User: The target is the universal stress protein from the Rhizobium/Agrobacterium group, and the binder is a 64-residue minibinder. Nobody has measured binding here: the structures and the outcomes are both computed predictions.

Target sequence: MYRTIICGIGMGPRQTASRLLRRAVALMDEGGSIVVMHVIENIPRRHLTELPEEFETTAIVDAERKLASLCKELGIPAMIEVRIGVAASLLVSVAREKSADLILVSSHVTDITDYVFSSIVDKVVRHAGCSVLIDRRPDHPWEGSASPAEDAAVF
Starting binder sequence: NIFDWDFRLILVLGDDVELYKNEELGLIMAKMGYDLLFLRDNRSIEDIIKKIIEVARRLKEADQ

Predicted structure:
Amino acid sequence: MYRTIICGIGMGPRQTASRLLRRAVALMDEGGSIVVMHVIENIPRRHLTELPEEFETTAIVDAERKLASLCKELGIPAMIEVRIGVAASLLVSVAREKSADLILVSSHVTDITDYVFSSIVDKVVRHAGCSVLIDRRPDHPWEGSASPAEDAAVF
Amino acid sequence: NIFDWDFRLILVLGDDVELYKNEELGLIMAKMGYDLLFLRDNRSIEDIIKKIIEVARRLKEADQ
């Protein structure tokens, strides 16, 4: 179906991440590959080295560990790419770098103040050189995520 | 049927995301949880149709 899939996973519920990964596996060709990608956006750019150097490394390692644990739990062999920066630009550039033929993202990767699309998803669709699948299936009723903060909000 | 109405998959042949933002149709689709496939495939119409049917089937299986 697709040979190389970039699966963009955000800060949303674990159930959303699990659904995206199962969908990526279902859409993958035999011998294909999945790249699980997470972008850390809310880290302020360092100015005059005010933040410790290990802060960014710790954030990346923690995210990589959580994504690796999820992939192992689901039995999904995937490469893991955690980056710091602008999510839309990095998703598009990693897809190009890996010669991906699909980018898979959800509405929960983005700010939901816009009911359908965030600026990240909009920019990915506009700039991607490959197909983009937007997963819009809610884990819970649309009027609100009922995810407990202690369980589902952490990747 | 080729298309089970329970698929809830919308195909977009391009990048016109404004059609689906902030419009009444976009709100209904968001509430019903329709997935969106922006297809960047320059193959024949027959190959596109076959691909969409297979994508929809695999998504339905993955959701079970």

Take K50A first. Lys50 is on the binder's helix 1 and has no lasting contact with the target. If we introduced K50A, should we expect the binder to improve?

Model: No, expect no meaningful change. Ala50 makes no steady contact either. The likely reason is that this position faces away from the target, so losing a charge there costs little. The working design stays as it was.

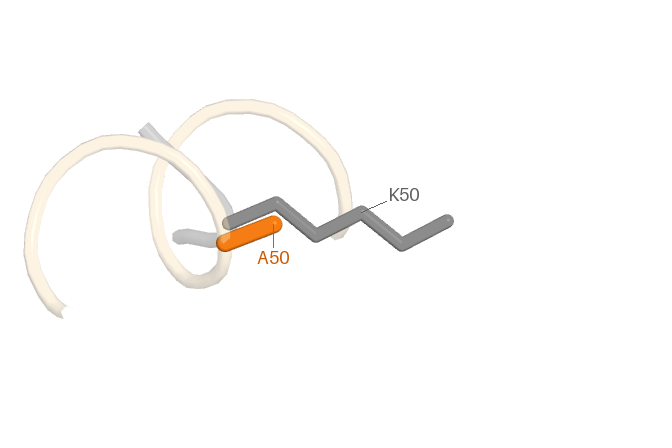
K50A, with the old side chain in gray and the new one in orange; no target residue, which would be blue, is close enough to be drawn. The close-ups each come from a single predicted structure, whose polar contacts are dashed; the text counts only contacts that most of the models share.

User: Next is the double mutant F38R/K51P. Phe38, in strand 4, lies against the target's Phe117, Val125 and Ile134, and its backbone pairs with Val132. Lys51, on helix 1, rests on the target's Met1 and Tyr2. Is binding to the target preserved in this variant?

Model: No, it's predicted to be greatly reduced. The model finds no well-defined placement for either new residue. Arg38 would put a charge among greasy side chains, and proline tends to break helices, so either change could be responsible. The pair can't be separated, and neither is kept.

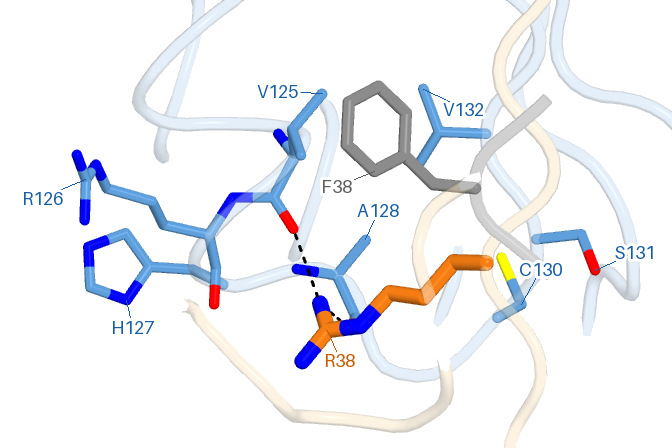
F38R, drawn with target residues Val125, Arg126, His127, Ala128, Cys130, Ser131 and Val132.

User: Stay at Phe38, with the same contacts, but make it a smaller greasy residue. True or false: the F38V variant would outperform the working design in binding the target.

Model: True, it is predicted to outperform it. Val38 keeps the backbone pairing with Val132 and the contact with Val125, but lets go of Phe117 and Ile134. Nearby, the binder's Ala30 now meets Arg136 and Lys31 meets Val109, while Arg40 loses hydrogen bonds to the backbone of Ala128 and Cys130. Perhaps a slimmer side chain simply fits better here, though the contacts alone don't settle it. F38V is carried forward.

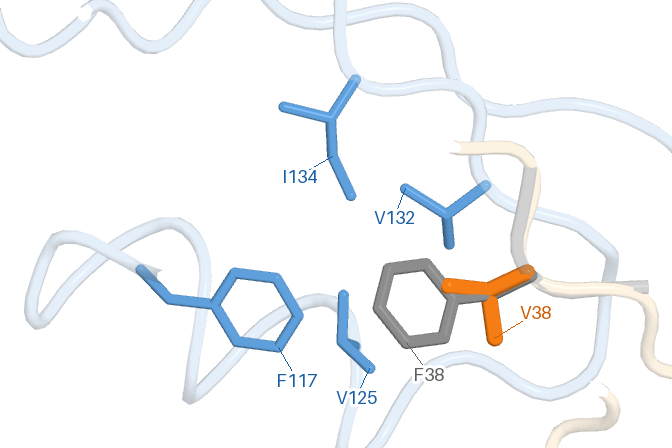
F38V, drawn with target residues Phe117, Val125, Val132 and Ile134.

User: With Val38 in place, consider V12Q. Val12 is in strand 1 and has no steady contact with the target. If we introduced V12Q, should we expect the binder to improve?

Model: No, expect a decline. Gln12 doesn't touch the target either, but the predicted pose shifts, and the binder's Val17 loses Phe117 and Val125. New contacts from Arg40 to Gly129 and from Asp63 to Arg19 don't make up for it. A polar side chain may disturb the binder's own packing, which would make this an indirect effect. Val12 stays.

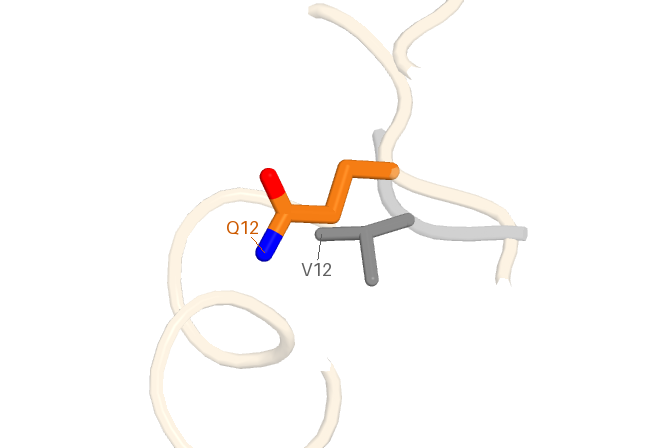
V12Q; no target residue is close enough to be drawn.

User: Now Y20K/Y34F. Tyr20, in strand 2, rests on the target's Val116. Tyr34, in the loop before strand 4, only grazes Arg136. Is binding to the target preserved in the double mutant?

Model: No, it's predicted to be reduced. Lys20 finds no steady partner, while Phe34 grazes Arg136 much as Tyr34 did. The pose moves, costing Val17 its contact with Phe117 and Glu18 its salt bridge with Arg126. Losing the aromatic ring at position 20 is a plausible cause, but the two changes came together. Both are dropped.

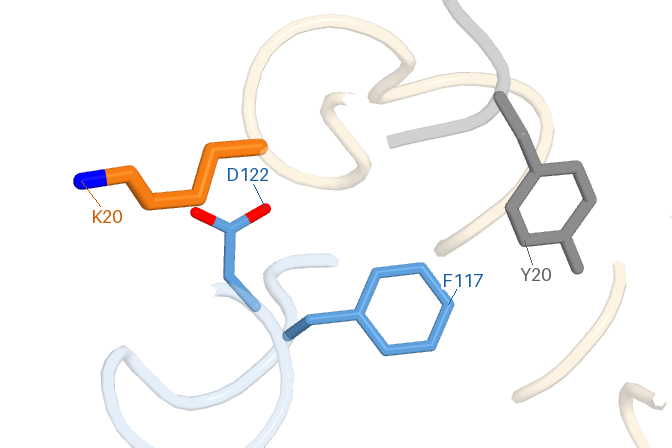
Y20K, with the old binder laid onto the new pose and target residues Phe117 and Asp122 drawn.

User: Lys31, in strand 3, lies along the target's Val109. True or false: the K31I variant would outperform the working design in binding the target.

Model: False, it is predicted to underperform. Ile31 has no steady contact, and both Val17 and Leu36 of the binder lose Phe117. Arg40 regains a hydrogen bond to the backbone of Ala128, which isn't enough. Isoleucine is shorter than lysine, so it may not reach far enough. Lys31 stays.

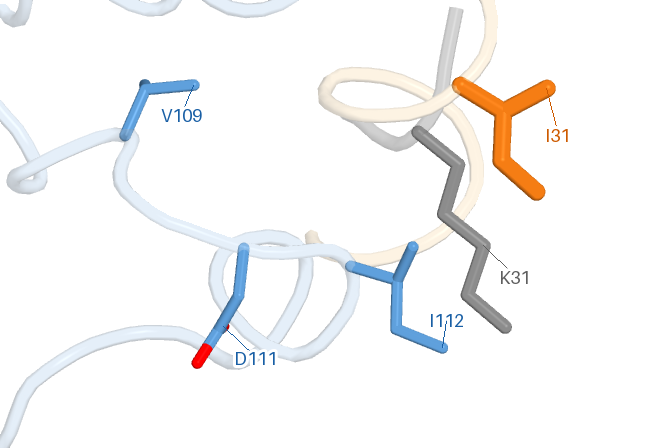
K31I, drawn with target residues Val109, Asp111 and Ile112.

User: What about the helix? Val55, on helix 1, sits against the target's Leu27. If we introduced V55I, should we expect the binder to improve?

Model: No, expect no meaningful change. Ile55 does extend the contact, touching Met1 and Tyr2 as well as Leu27, but the binder's Arg58 loses its own contact with Leu27. The gain and the loss may roughly cancel. The working design keeps Val55.

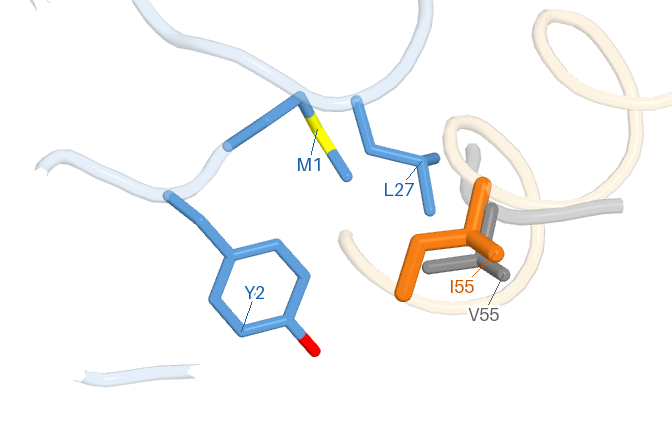
V55I, drawn with target residues Met1, Tyr2 and Leu27.

User: Leu36, in strand 4, covers the target's Phe117 and Ile134 and pairs with Ile134 through its backbone. Is binding to the target preserved in the L36A variant?

Model: No, it's predicted to be reduced. Ala36 keeps the backbone pairing and still touches Ile134, but no longer reaches Phe117. The pose shifts, and Val17 loses Phe117 and Val125. Some contacts appear elsewhere, including a salt bridge from Lys31 to Asp122. Alanine is probably too small to fill the greasy space leucine occupied. Leu36 stays.

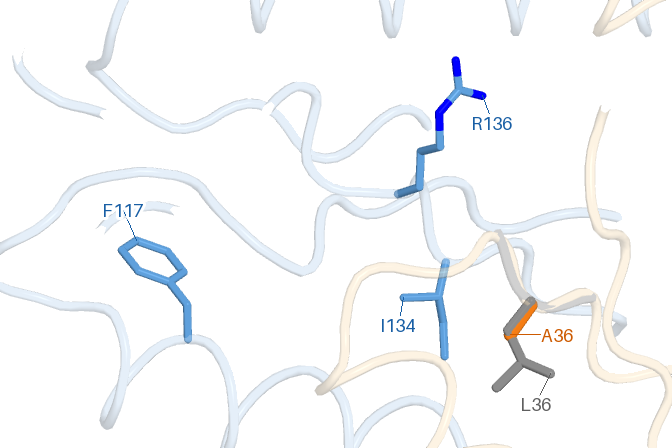
L36A, drawn with target residues Phe117, Ile134 and Arg136.

User: Arg58, on helix 1, lies over the target's Met1, Ala26 and Leu27, and its side chain hydrogen-bonds to the backbone of Ala26 and Met28. True or false: the R58Y variant would outperform the working design in binding the target.

Model: False, it is predicted to underperform by a wide margin. Tyr58 still touches Met1 and Ala26, but Leu27 and both hydrogen bonds are gone. The binder's Lys51 also comes away from Met1 and Tyr2. Tyrosine has neither arginine's charge nor its several hydrogen-bonding groups, which likely matters here. Arg58 stays.

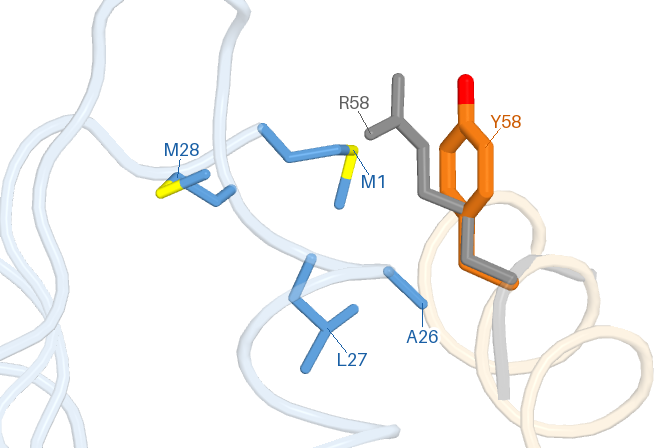
R58Y, drawn with target residues Met1, Ala26, Leu27 and Met28.

User: Arg40 is in the loop after strand 4. Its side chain hydrogen-bonds to the backbone of the target's Val125 and rests on Cys130, and its own backbone bonds to Ser131. If we introduced R40Q, should we expect the binder to improve?

Model: No, expect a decline. Gln40 keeps the backbone bond to Ser131 and touches Cys130 and Ser131, but its side chain now bonds to the backbone of Ala128 instead of Val125. Lys31 loses Val109 too. Glutamine is shorter and uncharged, so it may hold this stretch less firmly. Arg40 stays.

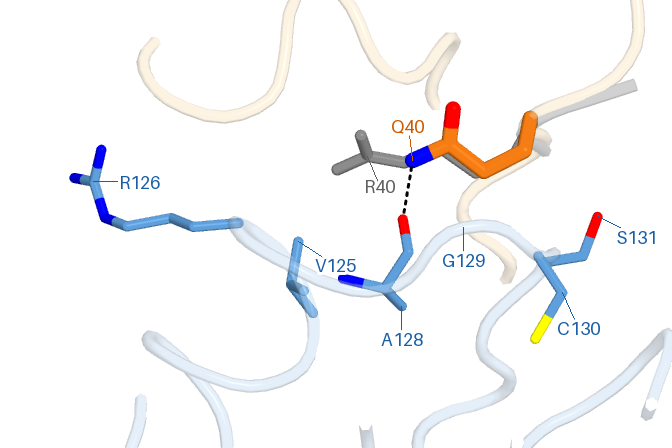
R40Q, drawn with target residues Val125, Arg126, Ala128, Gly129, Cys130 and Ser131.

User: Back to Leu36, which touches Phe117 and Ile134, now in the double mutant L36M/D41T. Asp41, in the loop after strand 4, makes only slight contact with the target's Ser131. Is binding to the target preserved?

Model: No, it's predicted to be greatly reduced. Yet Met36 keeps every contact Leu36 had, including the backbone pairing with Ile134. Thr41 loses the slight touch on Ser131, and Lys31 loses Val109. Those differences look too small for so large a drop, so the contacts don't explain it, and neither change can be singled out. Both are dropped.

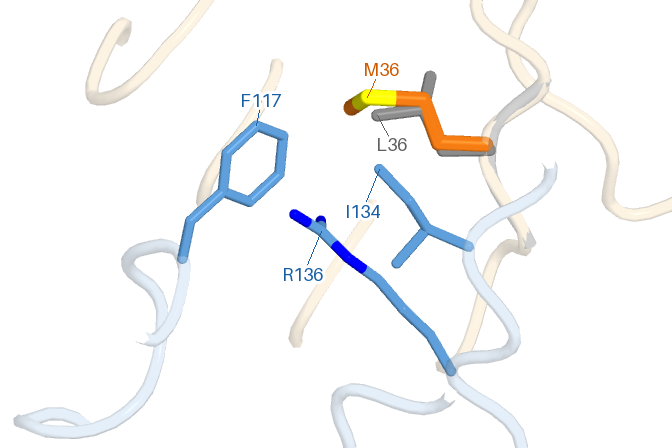
L36M, drawn with target residues Phe117, Ile134 and Arg136.

User: Now K21R/D35Y. Lys21, in strand 2, touches the target's Phe117 and forms a salt bridge with Asp122, though it sits near Arg126, which has the same charge. Asp35, in strand 4, forms salt bridges with Arg23 and Arg137 and hydrogen-bonds to the backbone of Arg136, but lies near the like-charged Asp135. True or false: the double mutant would outperform the working design in binding the target.

Model: False, it is predicted to underperform. Arg21 keeps the salt bridge but rests on Arg126 rather than Phe117. Tyr35 gives up both salt bridges for a hydrogen bond to Arg23 and contact with Leu133 and Asp135. The binder's Tyr34 gains backbone pairing with Arg136, while Val17 loses Phe117. Which change does the harm is unclear from this pair. Neither is kept.

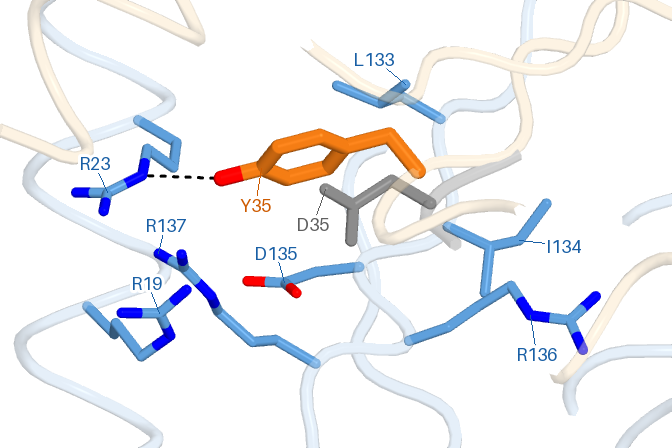
D35Y, drawn with target residues Arg19, Arg23, Leu133, Ile134, Asp135, Arg136 and Arg137.

User: Next, two positive residues on helix 1 trade identities: K51R/R58K. Lys51 touches Met1 and Tyr2 and hydrogen-bonds to the backbone of Met1. Arg58 has the contacts described earlier. If we introduced both, should we expect the binder to improve?

Model: No, expect a decline. Arg51 keeps its contacts and adds a hydrogen bond to Tyr2. Lys58 still lies over Met1, Ala26 and Leu27, but loses the hydrogen bonds to the backbone of Ala26 and Met28. Those bonds also vanish in R58Y, so their loss is a reasonable suspect, though the pair leaves it unproven. The working design is unchanged.

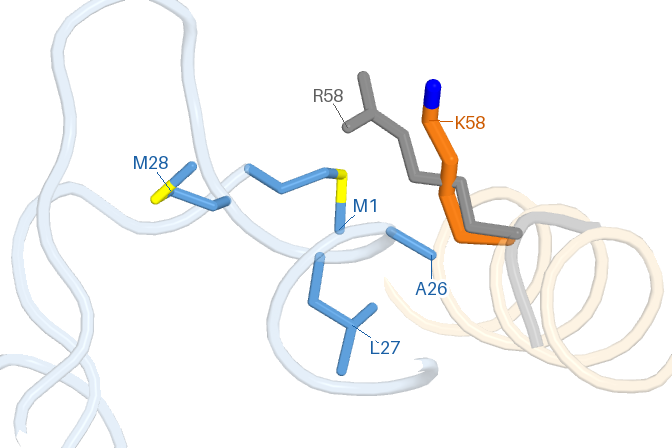
R58K, drawn with target residues Met1, Ala26, Leu27 and Met28.

User: Return to Asp35, with its salt bridges to Arg23 and Arg137, and reverse its charge. Is binding to the target preserved in the D35K variant?

Model: No, it's predicted to be greatly reduced. The model no longer places the binder with any confidence, so there are no new contacts to read. The likely reason is repulsion: lysine would bring a positive charge to a spot beside two arginines. Asp35 stays for now.

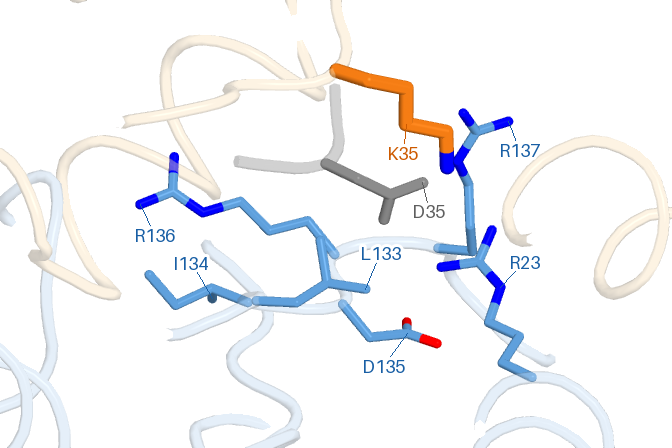
D35K, laid onto the earlier design's pose, with target residues Arg23, Leu133, Ile134, Asp135, Arg136 and Arg137 drawn.

User: Ala62, near the end of helix 1, lies against the target's Arg23. True or false: the A62D variant would outperform the working design in binding the target.

Model: False, it is predicted to underperform. An acid near Arg23 sounds attractive, but Asp62 forms no salt bridge and has no steady contact at all. Arg40 gains a hydrogen bond to the backbone of Ala128, without rescuing the mutant. Opposite charge nearby apparently isn't enough if the side chains don't meet. Ala62 stays.

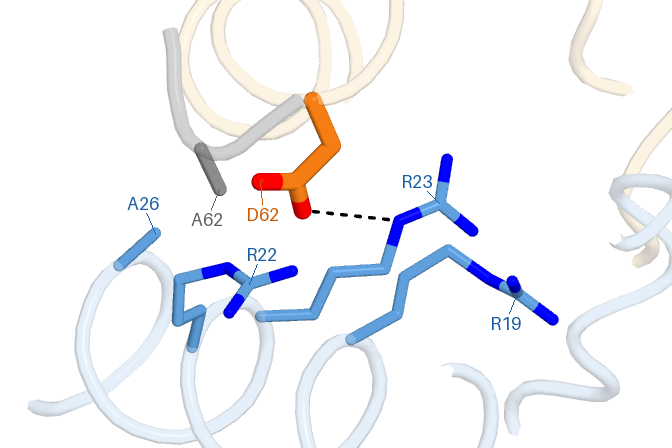
A62D, drawn with target residues Arg19, Arg22, Arg23 and Ala26.

User: Now G33P/D35Y. Gly33, in the loop before strand 4, hydrogen-bonds through its backbone to the target's Arg137. Asp35 still has its two salt bridges and its bond to the backbone of Arg136. If we introduced both changes, should we expect the binder to improve?

Model: Yes, a large improvement is expected. Pro33 loses the bond to Arg137 and only brushes Ile112 and Arg136. Tyr35 hydrogen-bonds to Arg23 and covers Leu133 and Asp135, just as it does beside K21R. The pose shifts: Trp5 reaches Val125, Lys31 reaches Tyr115 and Tyr34 pairs with the backbone of Arg136, while Val17 loses Phe117 and Val125. Proline may stiffen the loop in a helpful shape, but neither change was tried alone. Both are carried forward, alongside Val38.

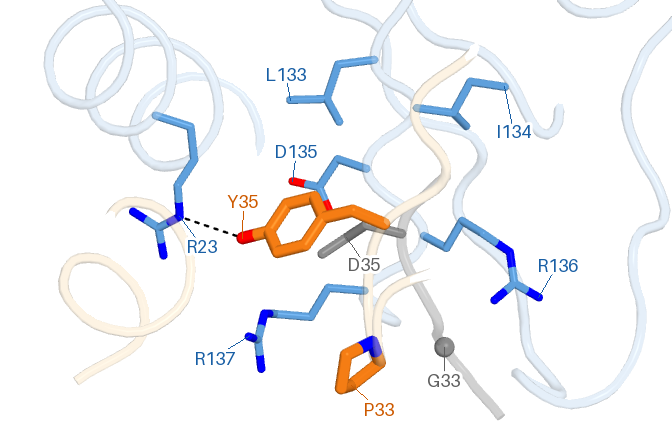
G33P/D35Y, drawn with target residues Arg23, Leu133, Ile134, Asp135, Arg136 and Arg137.

User: In this updated working design, Leu36 touches the target's Tyr115 as well as Phe117 and Ile134, and keeps its backbone pairing with Ile134. Is binding to the target preserved in the L36I variant?

Model: Yes, it's predicted to be essentially preserved. Ile36 keeps the pairing, Phe117 and Ile134, and swaps Tyr115 for Arg136. Isoleucine is as large and greasy as leucine, which probably explains the tie. Leu36 remains.

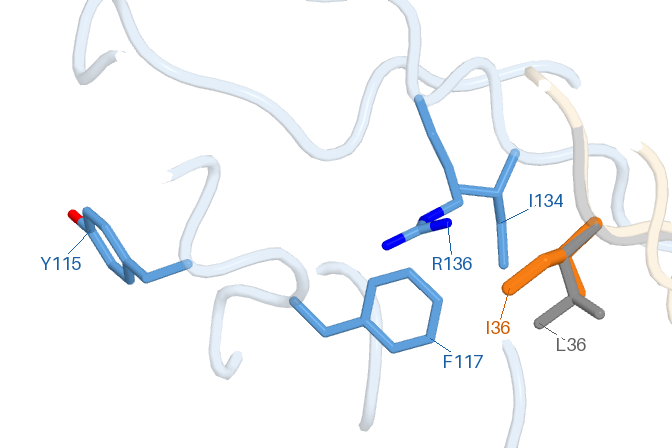
L36I, drawn with target residues Tyr115, Phe117, Ile134 and Arg136.

User: Tyr34 now pairs with the backbone of the target's Arg136 and lies against Arg137 and Pro138. True or false: the Y34I variant would outperform the working design in binding the target.

Model: False, it is predicted to underperform by a wide margin. Ile34 keeps the backbone pairing and Arg137 but loses Pro138. The missing aromatic ring is the likely reason, although one lost contact seems little for so large a drop. Tyr34 stays.

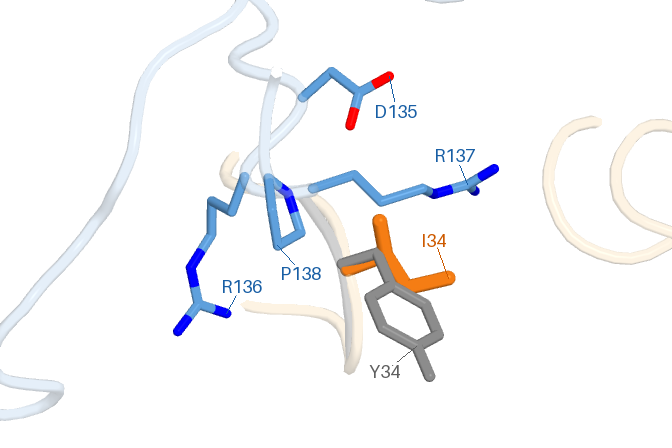
Y34I, drawn with target residues Asp135, Arg136, Arg137 and Pro138.

User: And L39P/A62K? Leu39, in strand 4, makes only slight contact with the target's Ser131. Ala62 touches Arg23 and hydrogen-bonds to it through its backbone. If we introduced both, should we expect the binder to improve?

Model: No, expect a large decline. Pro39 gains contact with Cys130 and Ser131, but Lys62 leaves Arg23 for Ala26. The pose shifts as well: Trp5 loses Val125, and Tyr34 loses its pairing with Arg136. Proline tends to disrupt strands, which could account for much of this, but A62K may contribute. Neither is kept.

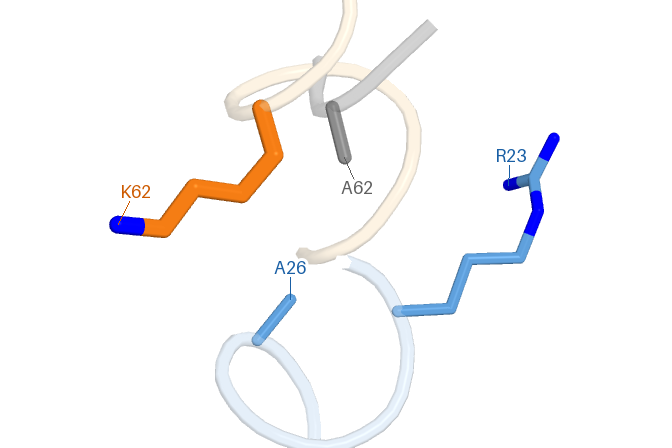
A62K, drawn with target residues Arg23 and Ala26.

User: Which design comes out best overall?

Model: The working design with F38V, G33P and D35Y. It is predicted to be far better than the starting binder, with a confidently modelled interface.

Best binder sequence: NIFDWDFRLILVLGDDVELYKNEELGLIMAKMPYYLLVLRDNRSIEDIIKKIIEVARRLKEADQ

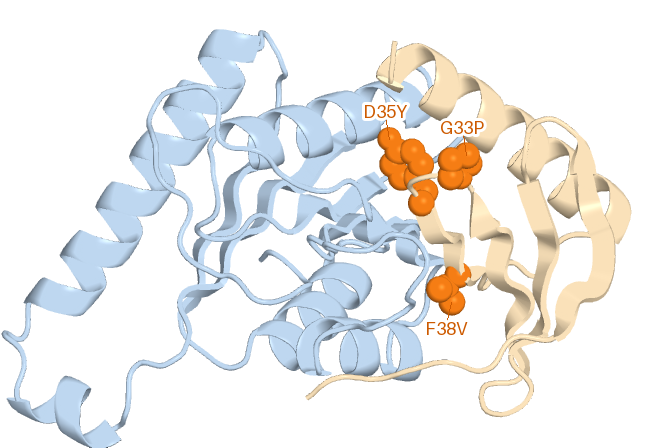
The whole complex, with the target in pale blue, the binder in pale orange and the side chains that differ from the start as orange spheres.

User: So what does this target want from a binder?

Model: The predictions favor two surfaces working together: strand 4 with its flanking loops, and one face of helix 1.

In strand 4, position 36 needs a sizeable greasy side chain against Phe117 and Ile134. Leucine and isoleucine tie, alanine is too small, and methionine is unresolved because it came with D41T. Position 38 favors valine over phenylalanine. Position 35 suits tyrosine next to Pro33, reaching Arg23 and Leu133, but the same tyrosine did poorly alongside K21R, so context matters. Just before the strand, Tyr34 should stay aromatic; just after it, Arg40 should stay arginine to grip the backbone around Val125 to Ser131.

On helix 1, Arg58 looks hard to replace, since it bonds to the target's backbone and covers Met1 and Leu27. Position 55 accepts valine or isoleucine, and Ala62 is best left small beside Arg23. Leu59, against Arg23, Leu27 and Leu133, and Asp63, in salt bridges with Arg23 and Arg137, also contribute contacts, but no change was tried at either.

What to avoid: a positive charge at position 35, facing Arg23 and Arg137, and, more tentatively, proline within strand 4 or helix 1, where it was tried only in pairs. Don't neglect residues that miss the target, either. Lys50 tolerates change, but Val12 doesn't, so the binder's own framework appears to matter too.